# Nanobody design against a plasmid stabilisation system protein

Target, a plasmid stabilisation system protein from Alphaproteobacteria: MIISGPAARDLDEILDYIAADNPAAAERVYKAIETAVQKLPQYPGLGRNGRHPETRELSVPGLPYLVVYHTSPDAVTILAVFHGARDLARALRERGQPG

Starting nanobody, numbered sequentially along the chain: QVQLQESGGGLVQAGGSLRLSCAASGRTYTLSVMGWFRQAPGKEREFVAAINLKGGTTYDADSVKGRFAISRDNAKNTVYLQMNSLKPEDTAVYYCAALAGLTSSLAEENYLYWGQGTQVTVSS

Here is the predicted structure of the unmutated complex.
């Protein structure tokens, strides 16, 4: 299993956001995401078909995070990590911006 | 955010020993592996040794097996490279590097965090 640079940055942003108010919660969220994605090498079909071609999406149990990943015969690659409510709010804010 | 800081490099005679240290700071729980690469002048950077921070499993390049030993102190977020029986061909800049916790591949391109390097010079 491999994490892409963009997905690692997504995780950093998520953890920064949580840690601003609760550093211990940030670590717990990281461990939950880690536990969920570590199943993917054995169960690559665990997630659902993704919104983008050639991707799948895994919901993190009990938390509002989606992990976007790709599978090949050789590896599972983590492509992105989204926080559902925050990513939706960010997308709406970006649409409302001038330009 | 993770920062790596190396120490312990220097000049040593062939047959001598050095111990390198690498201290990690920041969100260190996001790291899975810490290790060492080295680059001699005019050569490509090469893997030296690594340690899995959770289970303690070590990995060594064939060129240093039996002479170098990697170890860790998780309480200090620090890894050590004990280098014994040093040879002139061990002369290089030694870089500490770390993998993110979700990556299981030890390939050089998967190390996301790097120190600035410490010079080790082994004289005849």
């Amino acid at each position: 299993m491999i994490i892409s640079g963009p997905a690692a940055r997504d995780l950093d942003e998520i953890l920064d956001y949580i840690a601003a108010d609760n550093p211990a919660a940030a670590e717990r969220v990281y461990k939950a995401i880690e536990t969920a994605v570590q199943k993917l090498p054995q169960y690559p079909g665990l997630g659902r078909n993704g919104r983008h071609p050639e991707t799948r999406e895994l919901s993190v149990p009990g938390l509002p995070y989606l992990v976007v990943y790709h599978t090949s015969p050789d590896a599972v690659t983590i492509l992105a990590v989204f926080h559902g409510a925050r990513d939706l709010a960010r997308a709406l804010r970006e649409r409302g911006q001038p330009g | 955010q993770v920062q790596l800081q190396e120490s312990g490099g220097g000049l040593v005679q062939a047959g001598g020993s050095l111990r390198l240290s690498c201290a990690a700071s920041g969100r260190t729980y996001t790291l899975s592996v810490m290790g060492w690469f080295r680059q001699a002048p005019g050569k490509e950077r090469e893997f030296v040794a690594a340690i899995n921070l959770k289970g303690g499993t070590t990995y060594d390049a064939d060129s240093v097996k039996g002479r170098f030993a990697i170890s860790r102190d998780n309480a200090k977020n620090t890894v050590y490279l004990q280098m014994n029986s040093l040879k002139p061909e061990d002369t290089a800049v030694y870089y500490c590097a770390a993998l993110a916790g979700l990556t299981s591949s030890l390939a050089e391109e998967n190390y996301l965090y790097w120190g600035q390097g410490t010079q080790v010079t082994v004289s005849s």

All structures here were predicted, and every binding outcome was computed from them rather than measured.

## 1. Y29->I and L102->D

Binder Y29, in CDR1, packed against target E27 and Y30, while L102, in CDR3, rested on target I3, E34 and V37. The mutant underperformed badly in silico and had no reliable pose. Burying aspartate beside hydrophobic residues and the acidic E34 was probably costly, but losing the tyrosine ring may also have mattered.

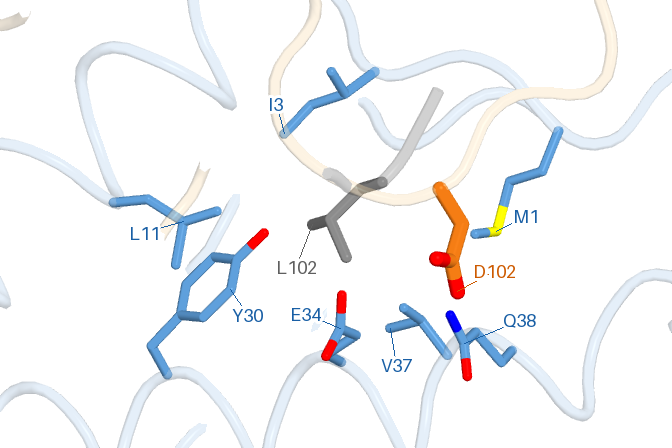
L102->D overlaid on the earlier pose near target I3, E34 and V37, with the old side chain gray, the new one orange and target residues blue. Dashes in these pictures mark polar contacts in a single prediction; a bond that most other predictions lack is treated as absent in the text.

## 2. L102->V and S104->W

Binder L102 contacted target I3, E34 and V37, and S104 in CDR3 hydrogen-bonded to the backbone of target M1. Predicted affinity decreased. V102 lay against target M1, E34 and Q38, while W104 found no stable contact and binder T103 bonded to M1 instead. The bulky indole may have unseated the loop, although neither swap was isolated here.

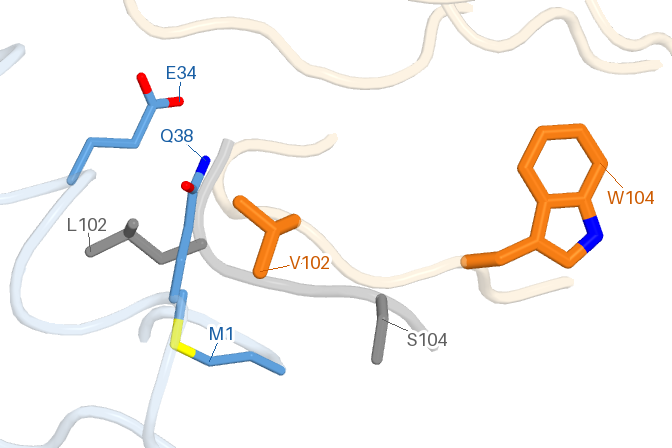
L102->V and S104->W near target M1, E34 and Q38, with the old binder overlaid on the new pose.

## 3. Y29->T and L102->I

These swaps replaced binder Y29, which lay on target E27 and Y30, and L102, which met target I3, E34 and V37. The calculation strongly disfavored the pair, and no dependable complex emerged. Isoleucine kept leucine's size and hydrophobicity, so the much smaller threonine was the likelier culprit.

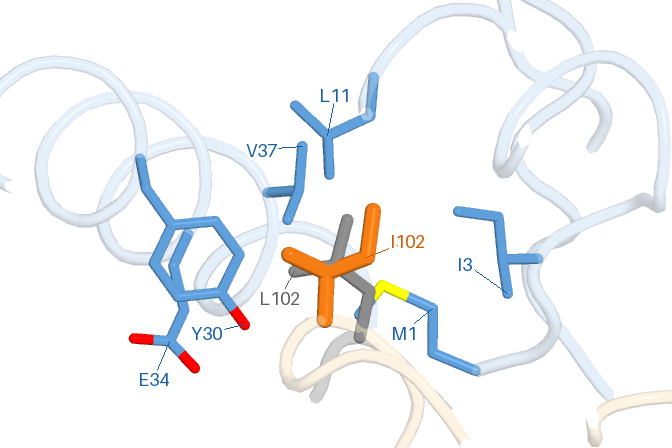
L102->I near target I3, E34 and V37.

## 4. Y29->F and G101->S

Binder Y29 sat against target E27 and Y30, and G101 in CDR3 only grazed target Y30 and E34. Predicted affinity fell sharply, and the pose became uncertain. Phenylalanine preserved the ring, so either the missing hydroxyl mattered or serine crowded a loop position suited to glycine.

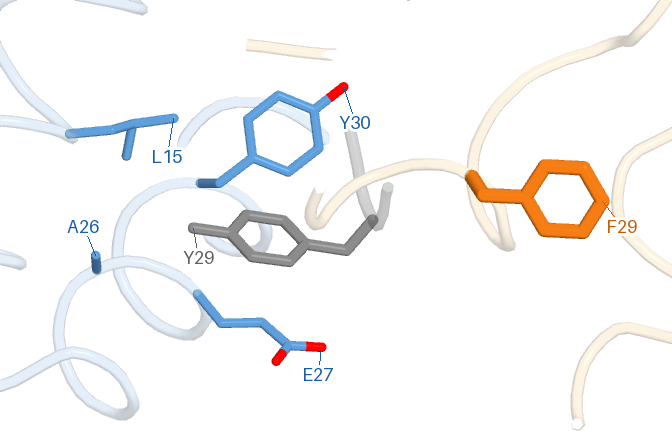
Y29->F overlaid on the earlier pose near target A26, E27 and Y30.

## 5. R27->N and L112->H

Binder R27, in CDR1, formed salt bridges with target D12 and D16, bonded to the D12 backbone and packed on L15 and D16. Binder L112, in CDR3, just brushed target A8. The mutant outperformed the starting design in silico and became the incumbent.

N27 hydrogen-bonded to target D16, while H112 bonded to the backbone of target I3 and lay along S4, G5 and A8. Binder Q1 and Y113 also gained hydrogen bonds, to target D16 and D12 respectively. This wider polar network plausibly outweighed the lost salt bridges, though the credit belonged to the pair.

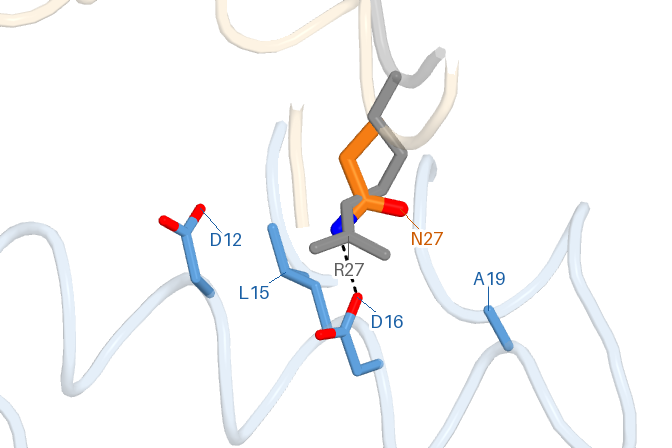
R27->N near target D12, L15 and D16.

## 6. L102->V

In the incumbent, binder L102 packed against target M1, I3, E34 and V37. Shortening it left predicted affinity essentially unchanged, and leucine was kept. V102 only skimmed target M1 and I2, and binder T103 and S104 lost contacts with the target's N-terminus. New packing of binder H112 on target I3 may have compensated. The result also pointed to tryptophan as the likelier liability in mutant 2.

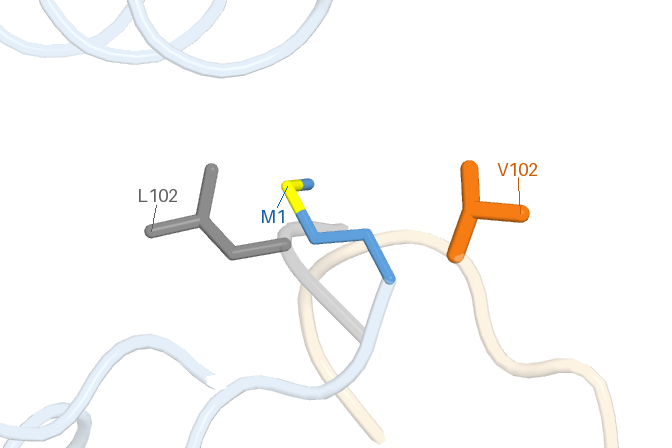
L102->V near target M1, with the old binder overlaid on the new pose.

## 7. Y29->K

Binder Y29 covered the helical target residues A26, E27 and Y30. The swap was heavily disfavored by the calculation, which gave no trustworthy pose. Lysine could in principle have paired with E27, but a flexible, charged chain was apparently a poor substitute for tyrosine on this surface.

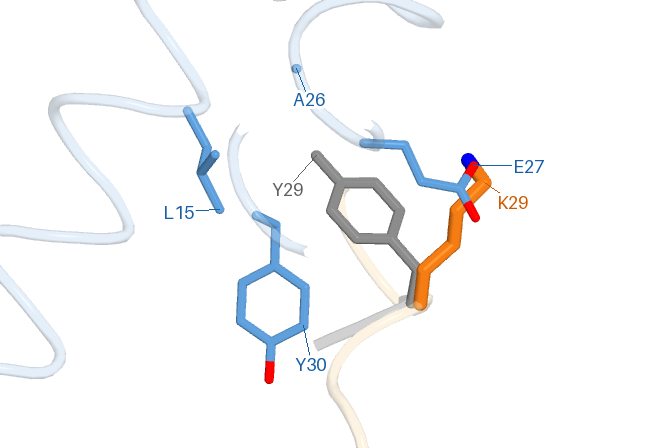
Y29->K overlaid on the earlier pose near target A26, E27 and Y30.

## 8. Y29->R and H112->M

Binder Y29 rested on target A26, E27 and Y30, while H112 bonded to the target I3 backbone and touched S4, G5 and A8. The mutant greatly underperformed the incumbent in silico and could not be placed reliably. Losing tyrosine might have been enough, but methionine also lacked histidine's hydrogen-bond donor.

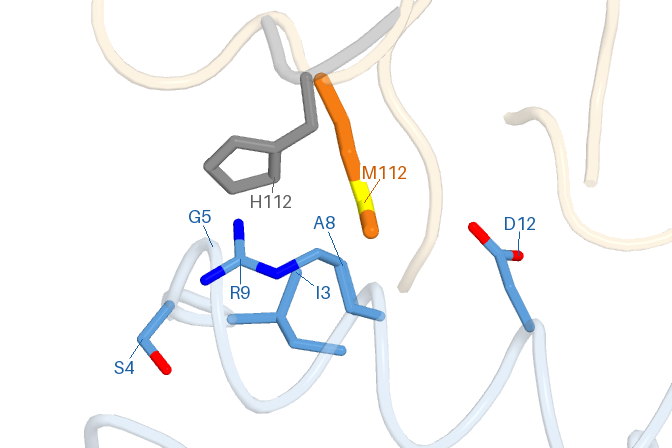
H112->M overlaid on the earlier pose near target I3, S4, G5 and A8.

## 9. L102->I and N110->M

Binder L102 contacted target M1, I3, E34 and V37, whereas N110 in CDR3 hardly reached target I2. The calculation disfavored this combination. I102 packed on target M1, I3, Y30 and V37, and M110 settled on I2, which binder T103 no longer packed against. The new packing may simply have displaced the old; the contacts did not clearly explain the decline.

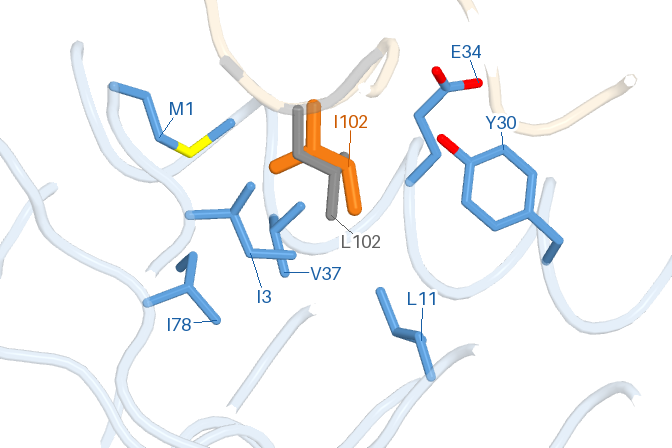
L102->I near target M1, I3, Y30 and V37.

## 10. T30->S and N110->T

Binder T30, in CDR1, leaned on target Y30, and N110 had only a glancing contact with target I2. Predicted affinity dropped steeply, with no convincing pose. Serine removed a methyl group that probably helped pack against the target ring, though an effect of T110 on CDR3 could not be excluded.

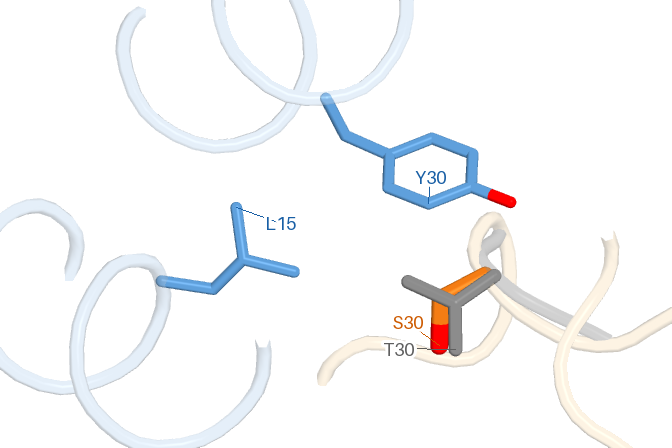
T30->S near target L15 and Y30.

## 11. N27->R and S104->T

Binder N27 hydrogen-bonded to target D16, and S104 to the backbone of target M1. In silico, the mutant underperformed the incumbent. T104 kept serine's bonds, and R27 regained its salt bridges with target D12 and D16. However, binder Q1, L102 and H112 lost their contacts with target D16, M1 and S4 respectively, suggesting a shift that cost more than the ion pairs returned.

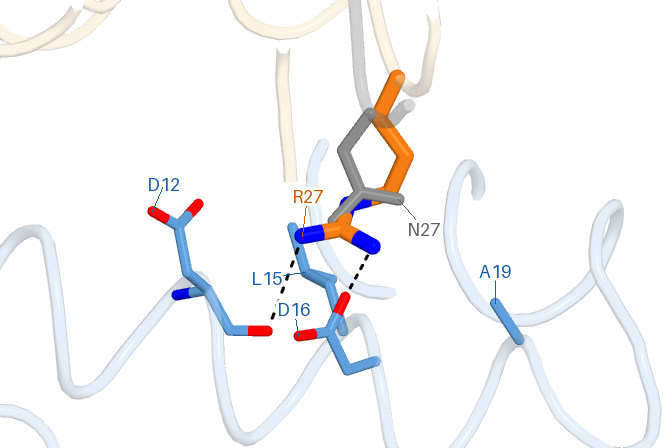
N27->R near target D12, L15 and D16.

## 12. Y113->D

Binder Y113, in CDR3, packed on target D12 and hydrogen-bonded to it. The calculation was indifferent to the swap, so the incumbent stayed. D113 placed a negative charge close to the target's D12, with no evident penalty. The tyrosine contact probably contributed little, and solvent may have screened the repulsion.

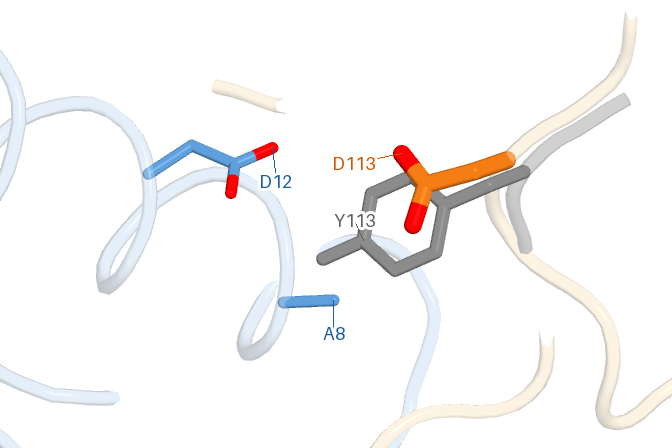
Y113->D near target A8 and D12.

## 13. T30->Y

Binder T30 packed against target Y30. With tyrosine in its place, predicted affinity decreased. The new ring reached target L11, L15 and Y30, and its hydroxyl bonded to the A8 backbone. Binder V2 and N27 gained bonds to target D12, while L102 traded target M1 for Y30. These richer contacts did not account for the loss, though fitting so large a ring may have introduced strain.

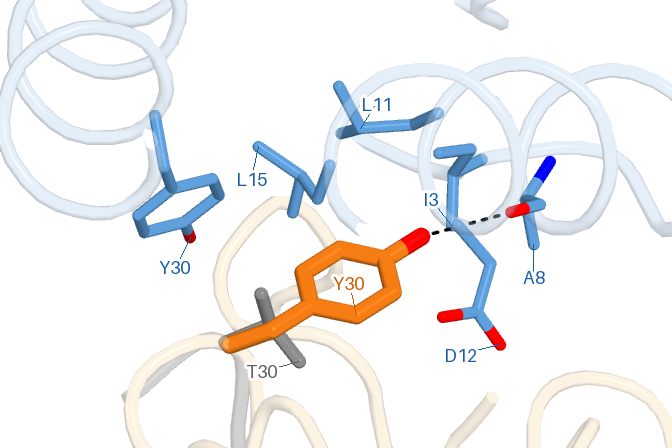
Binder T30->Y near target A8, L11, L15 and Y30.

## 14. T30->I and A100->F

Binder T30 touched target Y30, and A100 in CDR3 made only slight contact with target I3. The calculation favored this mutant, making it the new incumbent. I30 stayed on target Y30, while F100 packed against target I3, A8, L11 and Y30. Filling that hydrophobic patch probably outweighed the contacts lost by binder L102 and T103 at the target's N-terminus, although neither swap was tested alone.

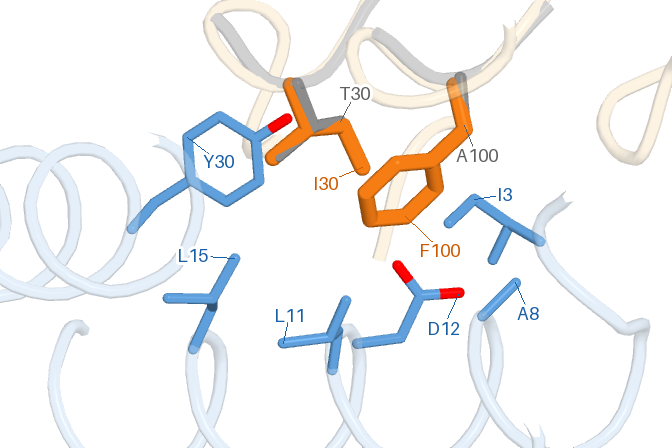
A100->F and T30->I near target I3, A8, L11 and Y30.

## 15. S32->G

Binder S32, in CDR1, had no persistent contact with the target. Predicted affinity increased greatly, and this mutant took over as the incumbent. G32 made no stable contact either, but binder Q1 now packed on target D12 and L102 on target Q38. Those additions hardly explained so large a gain. Glycine may have relieved crowding or allowed a better loop conformation.

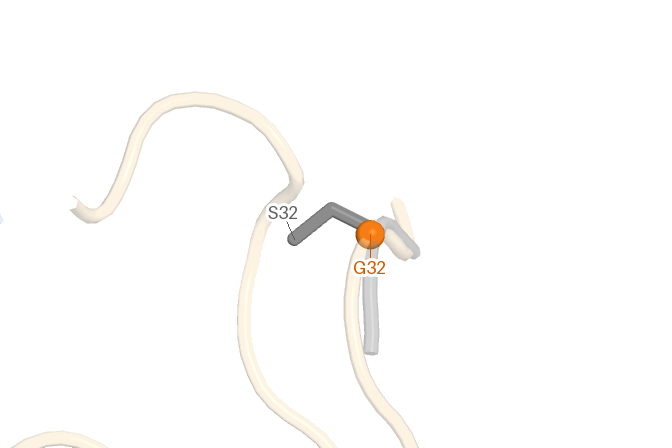
S32->G, with no target residue close enough to be drawn.

## 16. N27->R

Binder N27 made a hydrogen bond to target D16. Arginine underperformed it in silico by a wide margin. R27 formed a salt bridge with target D16 and packed on L15 and D16. Binder Y29 gained a bond to the target E27 backbone, but Q1 lost its packing on target D12. As in mutant 11, the long side chain seemed to disturb the binder's N-terminus, and this time the cost was traceable to arginine alone.

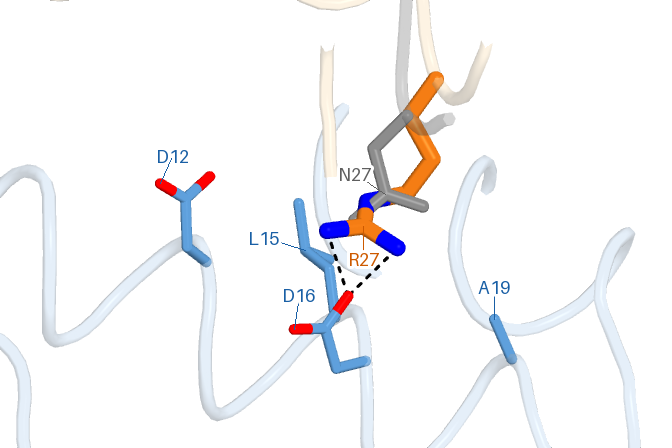
N27->R near target D12, L15 and D16.

## 17. Y29->E and I30->L

Binder Y29 lay across target A26, E27 and Y30, with I30 also on target Y30. The pair was strongly disfavored by the calculation and yielded no credible pose. Glutamate removed the ring and brought a like charge toward target E27, probably a greater disruption than the conservative leucine swap.

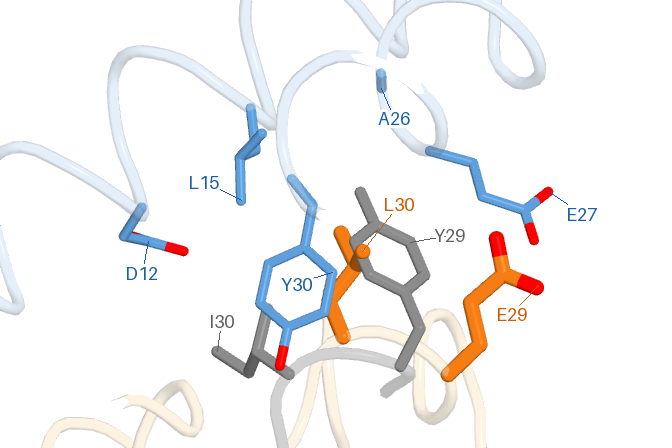
I30->L and Y29->E near target A26, E27 and Y30.

## 18. F100->Q and S104->V

Binder F100 packed against target I3, A8, L11 and Y30, while S104 bonded to the target M1 backbone. A large decrease in predicted affinity followed, and the binder had no well-defined placement. Glutamine put a polar amide at a hydrophobic patch and valine removed a hydroxyl, so either could have been responsible.

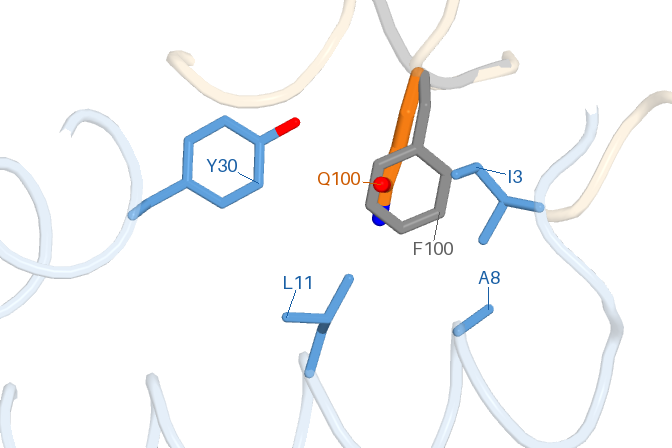
F100->Q overlaid on the earlier pose near target I3, A8, L11 and Y30.

## 19. L102->A

Binder L102 rested on target I3, E34, V37 and Q38. The mutant underperformed in silico, and leucine was retained. A102 merely brushed target M1, I3, Y30, E34 and Q38. Valine had been tolerated in an earlier incumbent, but a lone methyl group was probably too small here.

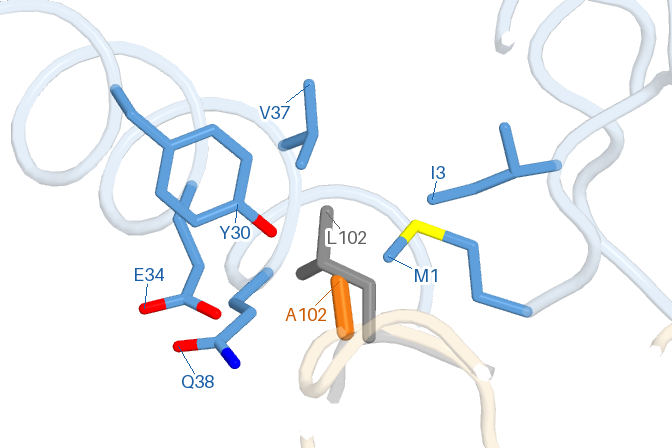
L102->A near target I3, E34, V37 and Q38.

## Final design

The best design was mutant 15, carrying R27->N, T30->I, S32->G, A100->F and L112->H. It far outperformed the starting nanobody in silico, and its interface was predicted with confidence.

Final sequence: QVQLQESGGGLVQAGGSLRLSCAASGNTYILGVMGWFRQAPGKEREFVAAINLKGGTTYDADSVKGRFAISRDNAKNTVYLQMNSLKPEDTAVYYCAALFGLTSSLAEENYHYWGQGTQVTVSS

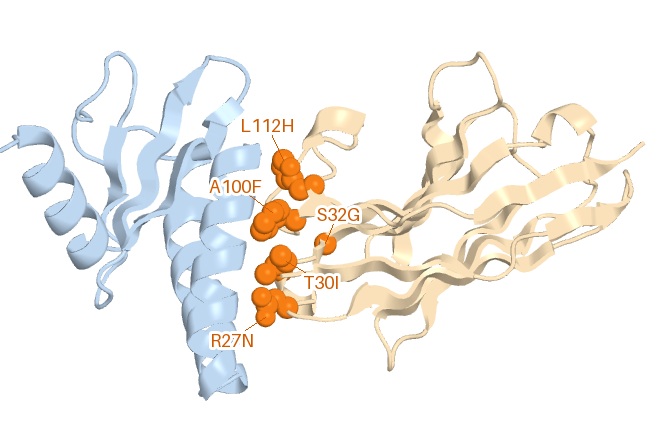
The final complex, with the target pale blue, the binder pale orange and side chains that differ from the start shown as orange spheres.

## What the predictions favored

The predictions favored hydrophobic coverage of the target surface around I3, L11, Y30 and V37. On the binder, that meant an aromatic F100, a compact I30 and a medium aliphatic residue such as L102, with F100 and I30 supported only as a pair. Binder Y29, against target A26, E27 and Y30, appeared especially sensitive: every mutant that replaced it lost a reliable pose, although only lysine was tested alone.

At the polar edges, the calculation preferred hydrogen bonds from binder N27 and Q1 to target D16, from H112 to the target I3 backbone, and from S104 to the target M1 backbone. Binder Y113 was replaceable, while glycine at 32 was strongly favored without any steady contact of its own.

The clearest binder swaps to avoid were arginine at 27, lysine at 29, tyrosine at 30 and alanine at 102. Paired swaps also cast doubt on tryptophan at 104, glutamine at 100 and aspartate at 102. Against this target, extra contacts and salt bridges did not by themselves raise predicted affinity.